# A nanobody against an acyl-CoA thioesterase

The target is an acyl-CoA thioesterase from an Actinomycetota bacterium.

Target sequence: MYVARVALRWSDMDALGHINNSEYLRYLEQARIEFLADAAAAGVRREAGLLVARHEVDYRKPMPYRREPVEIATWVDKIGTTSFTFGHEVIADEVVHARARTVIVCIDEQSRPTPVPTSLRKHLEGFTR

Starting nanobody, numbered sequentially along the chain: QVQLQESGGGLVQAGGSLRLSCAASGRTSGIIGMAWFRQTPGKEREFVAAIYFLNGYTLYADSVKGRLTISRGNAKNTVSLQMNVLKPDDTAVYYCAALSRERGVNKVYWGQGTQVTVSS

Backbone model:
Amino acid sequence: MYVARVALRWSDMDALGHINNSEYLRYLEQARIEFLADAAAAGVRREAGLLVARHEVDYRKPMPYRREPVEIATWVDKIGTTSFTFGHEVIADEVVHARARTVIVCIDEQSRPTPVPTSLRKHLEGFTR
Amino acid sequence: QVQLQESGGGLVQAGGSLRLSCAASGRTSGIIGMAWFRQTPGKEREFVAAIYFLNGYTLYADSVKGRLTISRGNAKNTVSLQMNVLKPDDTAVYYCAALSRERGVNKVYWGQGTQVTVSS
């Protein structure tokens, strides 16, 4: 399981003083960026583009603003031929505030689906649960 | 488009009290809440307290709970920060902030800041 820490901004709040639901996608994106940066540092070659095809988000408990970063737990739910799926949990003080799945499609230079590159597939297999 | 005017800063001895005020003017119809932040030299601006206007919800940093109280003033889009039992660590420039929802986008406006100095 991969864990990223993401800072909240007070400007992320809605009128009720809770994180605006749309901001969760931005936190997930930051976690994915960090996951992939660490993959590159571990030797995964950049051989395909990555396109978000789908988000599914369950908002479990409203999250107020807090100074401390929240934790974004990330794992790999599924690896297909041309796609893979991240699972995510957004966690603060051991409370799960949101659960999500994100489907990523690997694409070539013409934006056509292409097989998950071997180096990326091997890396992703280390984070399956 | 939103202007914030802070007042009430100054010098106070440890254990003392001070009250800060902030009034928003200009295009204020989108304001959904107001807050106080503080900053010491060389450090990032730190959240202190917020109040949300729709439901009256208040939120405090752990370091100030029980000592500082944010409340709405009598005038529209006005907040105050009652600061009791002040400590030298509370010394900072205090900034008022307003959170405004404008055309589906959140925007934050800041005041110029007011100095609070707590002597030991």

Every structure and every effect on binding described here is computed, not measured.

## The CDR loops around target W10 to G17

The first variant carries I32L in CDR1 and Y52N in CDR2, and predicted affinity falls below that of the starting design, our reference. In that design, binder I32 rests on target A15, while binder Y52 hydrogen-bonds to target W10 and covers M13 and G17. The variant has no reliable pose, but asparagine probably cannot fill the space the ring leaves.

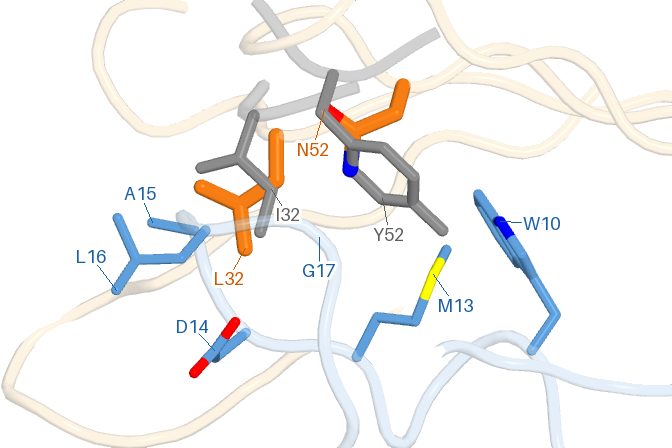
Y52N and I32L, with old side chains gray, new ones orange, and target W10 and M13 to G17 blue. The close-ups each come from a single predicted structure, whose polar contacts are dashed; the text follows the consensus of the predictions, so the two can differ.

With T58L in CDR2 and V108E in CDR3, predicted affinity is about unchanged, and the reference stays. Binder T58 has no consistent partner, whereas V108 lies against target W10 and S11. The variant's placement is uncertain, so how it accommodates the new charge is unclear.

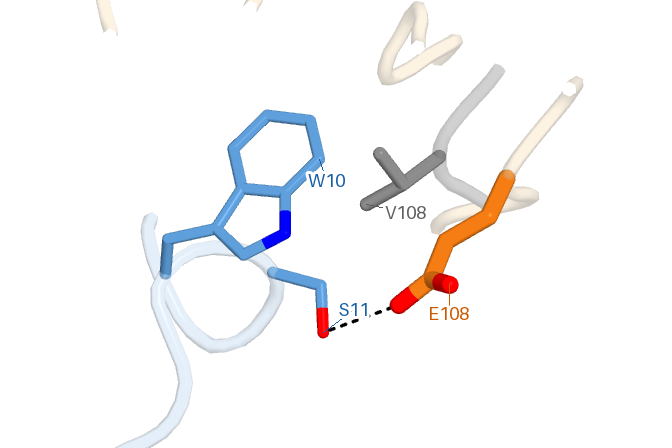
V108E beside target W10 and S11.

Pairing G33I in CDR1 with A98L in CDR3 lowers predicted affinity. Both original residues are small and only graze target W10. Branched replacements may crowd its indole ring or distort the loops, though there is no dependable model to confirm this.

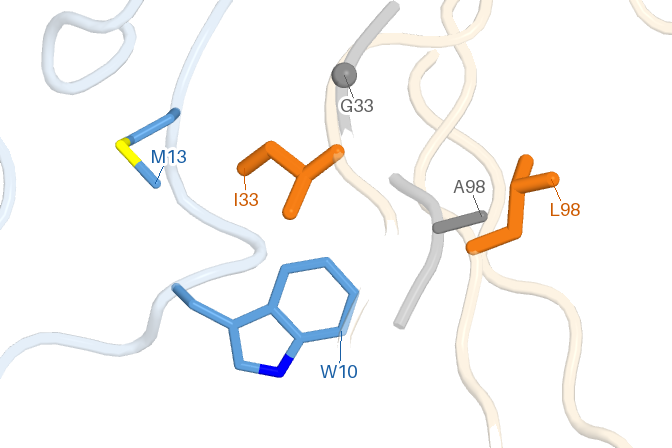
G33I and A98L with target W10 and M13.

Next come A35V in CDR1 and L54V in CDR2, and predicted affinity falls. Binder A35 sits against target W10, and binder L54 against target L16. Valine could be too large at the first site or too short at the second, but the variant cannot be placed well enough to tell.

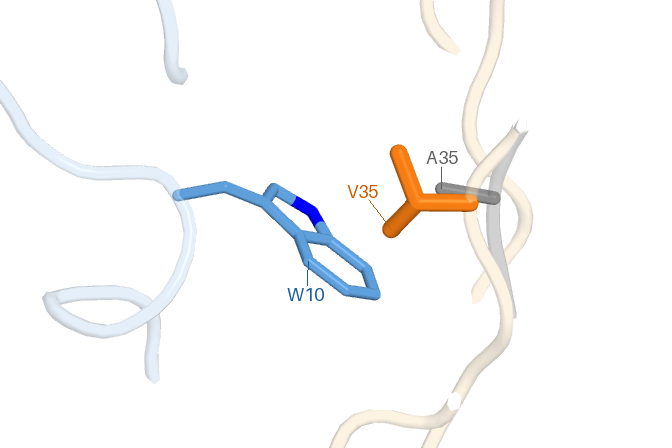
A35V near target W10, with the variant overlaid on the reference pose.

Combining I32Y with V108E leaves predicted affinity roughly level, and neither is kept. Binder Y32 retains the contact with target A15, extends over D14 and hydrogen-bonds to the M13 backbone. Binder E108 gives up target W10 but hydrogen-bonds to S11, and binder Y57 now meets target M13. Losses elsewhere may cancel these gains: binder E46 loses its salt bridge to target R67, and target W10 loses both its packing with binder A50 and its hydrogen bond with binder Y52.

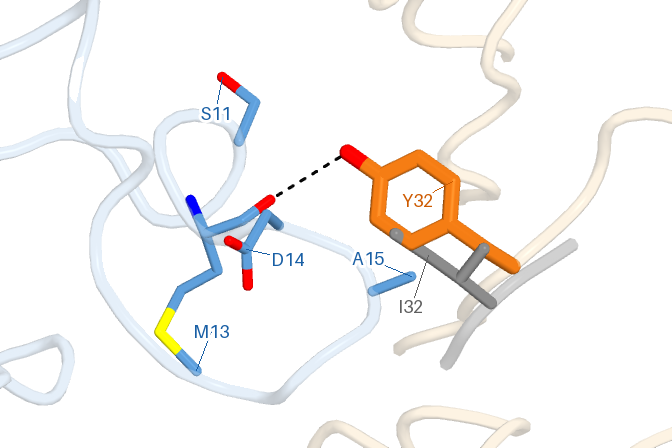
I32Y with target S11, M13, D14 and A15.

G33S in CDR1 comes with A97P in CDR3, and predicted affinity rises sharply. Where glycine hardly reaches target W10, serine packs against it and adds a hydrogen bond. Proline keeps alanine's contact with the same tryptophan and may stiffen the base of CDR3. Serine plausibly fits where isoleucine is too bulky, but neither mutation is tested alone. The gain comes despite the loss of the same three interactions from binder E46, A50 and Y52. This variant becomes the reference.

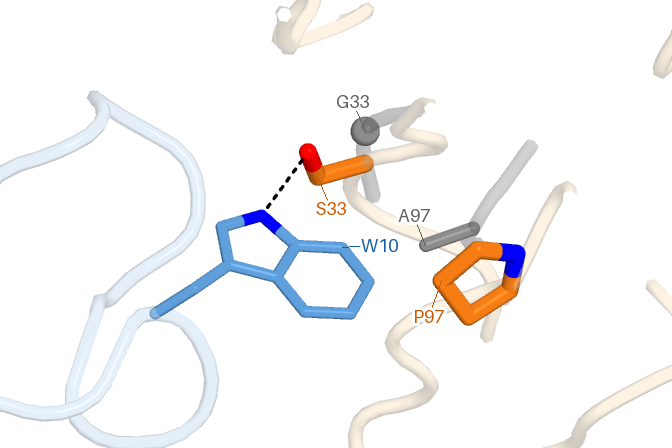
G33S and A97P around target W10.

## The target backbone from S11 to L16

On this background, Y52S and N55S in CDR2 reduce predicted affinity. Binder S55 preserves asparagine's packing and backbone hydrogen bond with target L16. Binder S52 bonds to the target A15 backbone but gives up the ring's coverage of M13, L16 and G17. That lost surface is the likelier cause, and a new contact between binder Y57 and target P64 does not make up for it.

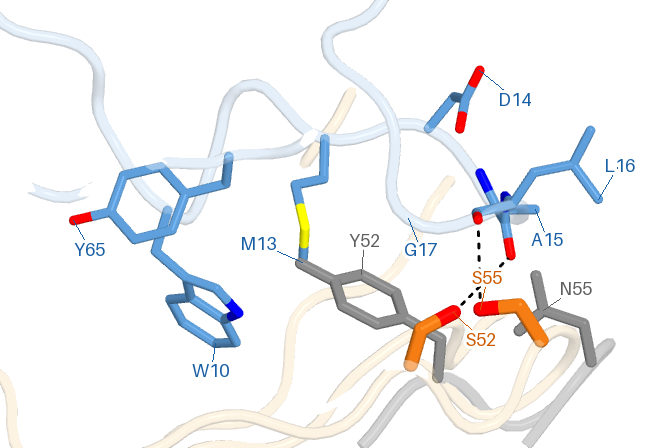
Y52S and N55S with target W10, M13 to G17 and Y65.

A50F in CDR2 and N106M in CDR3 together bring a steep fall in predicted affinity. Binder N106 hydrogen-bonds to the backbone of target S11 and M13, a job methionine's side chain cannot take over. Binder A50 just brushes target W10, and there may be no room for a phenyl ring. Without a trustworthy pose, both explanations are inferences.

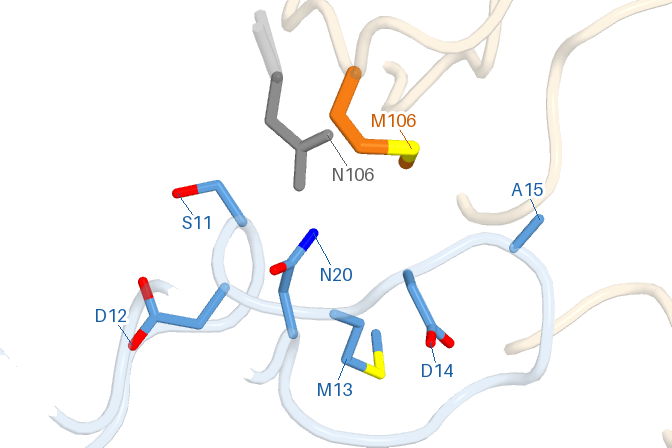
N106M with target S11 to A15 and N20.

When I32R is paired with Y52D, predicted affinity drops far below the reference. Binder I32 normally lies on target D14 and A15, and binder Y52 on target M13, L16 and G17. Arginine might seem suited to the acidic D14, but aspartate would put a charge against a largely nonpolar patch. No convincing complex emerges to test either idea.

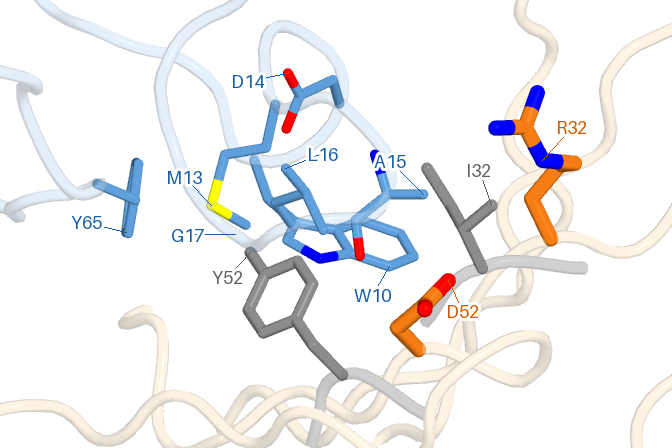
I32R and Y52D facing target W10, M13 to G17 and Y65.

The CDR3 mutations P97R and N106F also cut predicted affinity heavily, leaving the binding geometry unresolved. A long, charged arginine replaces the compact proline against target W10, and phenylalanine lacks the amide that bonds to the target S11 and M13 backbone. Either could account for the loss.

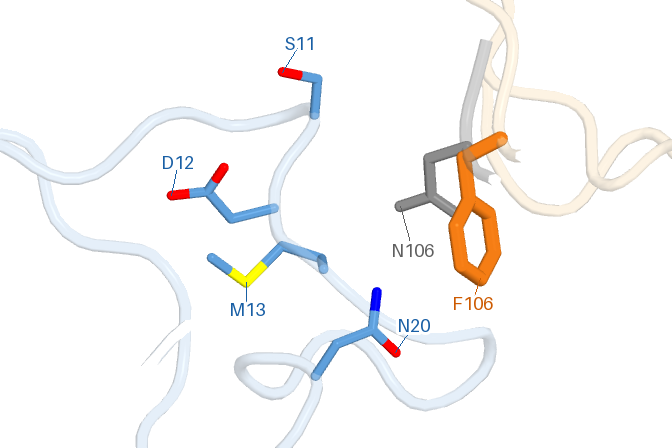
N106F overlaid on the reference pose, with target S11, D12, M13 and N20.

With S33A and Y52K, predicted affinity again falls a long way. Alanine removes the hydroxyl available to target W10, while lysine puts a flexible, charged chain where a flat ring covers target M13, L16 and G17. The new contacts are uncertain, but the result fits a preference for an aromatic at binder position 52.

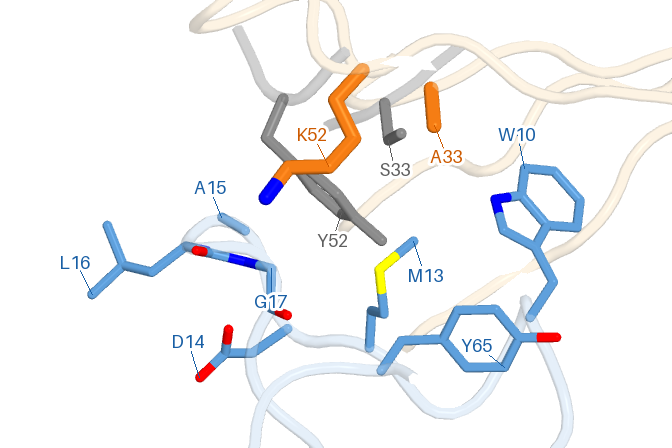
Y52K and S33A with target W10, M13 to G17 and Y65.

## CDR2 between target G17 and Y65

M34L in CDR1 and L59R in CDR2 raise predicted affinity, and both enter the reference. Binder residue 34 only skims target W10 before and after. Binder L59 leans on target Y65, whereas arginine packs against P64 and hydrogen-bonds to the Y65 backbone, which suits its long stem and polar tip. Elsewhere, binder E46 regains its salt bridge to target R67, binder Y57 reaches target G17, and the hydrogen bond to target W10 passes from binder S33 to Y52.

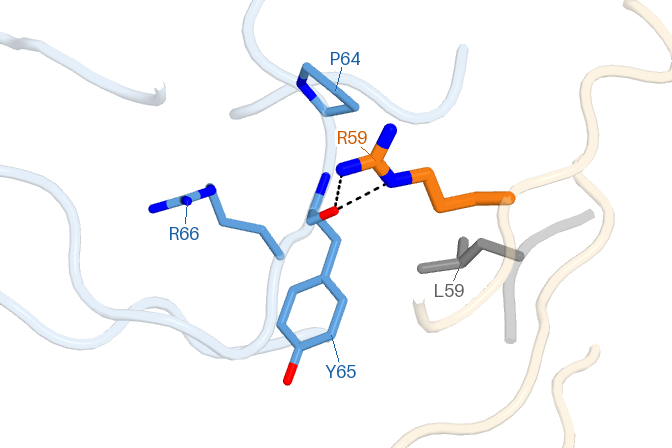
L59R beside target P64, Y65 and R66.

Introducing A50W with Y52N sends predicted affinity sharply down, with no credible pose. Losing the tyrosine presumably costs its hydrogen bond to target W10 and its packing on M13, L16 and G17. Tryptophan, like phenylalanine earlier, may also overfill the space where binder A50 approaches target W10.

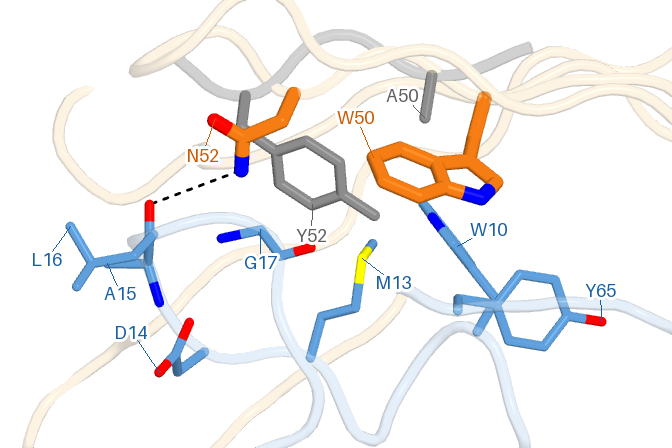
Y52N and A50W with target W10, M13 to G17 and Y65.

The reversion L34M, together with Y57L in CDR2, leaves predicted affinity about the same, so the reference keeps L34 and Y57. Binder residue 34 remains marginal to target W10. Binder Y57 contacts target G17 and P64, while leucine only grazes L16 and G17, so this ring seems dispensable. The result also suggests, without isolating it, that L59R drives the earlier gain.

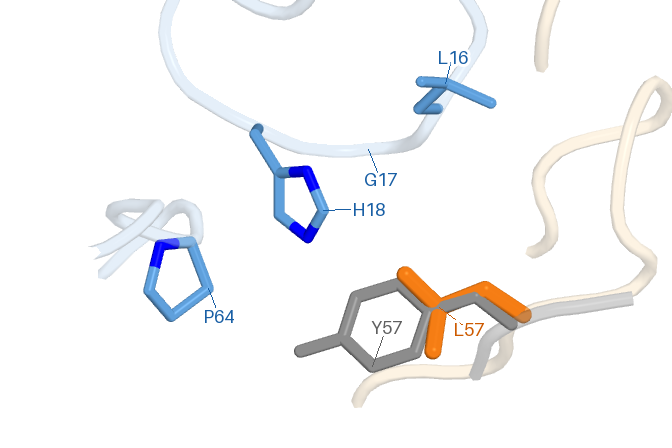
Y57L with target L16, G17, H18 and P64.

With Y52W and Y57M, predicted affinity rises, giving a new reference. Binder W52 keeps tyrosine's packing on target M13, L16 and G17, extends it to W10, A15 and Y65, and hydrogen-bonds to the D14 backbone. Binder M57 holds on to target G17 but not P64. The hydrogen bond to target W10 returns to binder S33, while binder E46, R59 and V108 lose their interactions with target R67, P64 and S11, respectively. The broader indole is the likely source of the gain, although methionine may contribute.

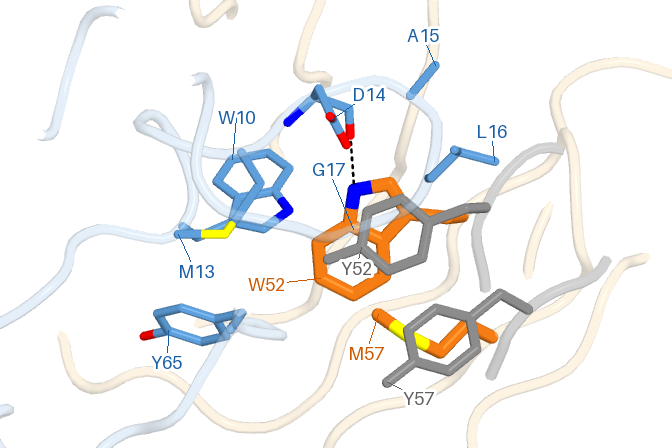
Y52W and Y57M with target W10, M13 to G17 and Y65.

## The interface as a whole

This variant is the best overall, carrying G33S, M34L, Y52W, Y57M, L59R and A97P. Its predicted affinity is far above that of the start, and its interface is modelled with moderate confidence.

Final nanobody: QVQLQESGGGLVQAGGSLRLSCAASGRTSGIISLAWFRQTPGKEREFVAAIWFLNGMTRYADSVKGRLTISRGNAKNTVSLQMNVLKPDDTAVYYCPALSRERGVNKVYWGQGTQVTVSS

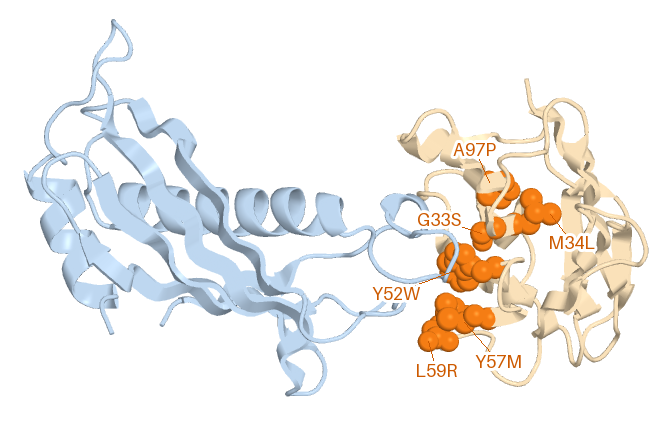
The final complex, with the target pale blue, the binder pale orange and side chains that differ from the start as orange spheres.

The predictions favor a binder that encloses target W10 and covers the loop from M13 to G17. Because mutations come in pairs, the preferences at single positions are inferred.

Around target W10, they favor compact binder residues (S33, A35 and P97) alongside nonpolar F37, L99 and V108. Over the loop, they favor a broad aromatic at binder position 52, with tryptophan in the best design, and binder L54 against target L16. Polar side chains hold the target's exposed backbone: binder N106 at target S11 and M13, binder N55 at target L16, and binder R59 at target Y65.

Binder positions 57 and 108 look more tolerant, and the salt bridge to target R67 appears optional. The predictions argue against bulky residues at binder positions 33, 50 and 97, small or charged ones at 52, and nonpolar replacements for N106.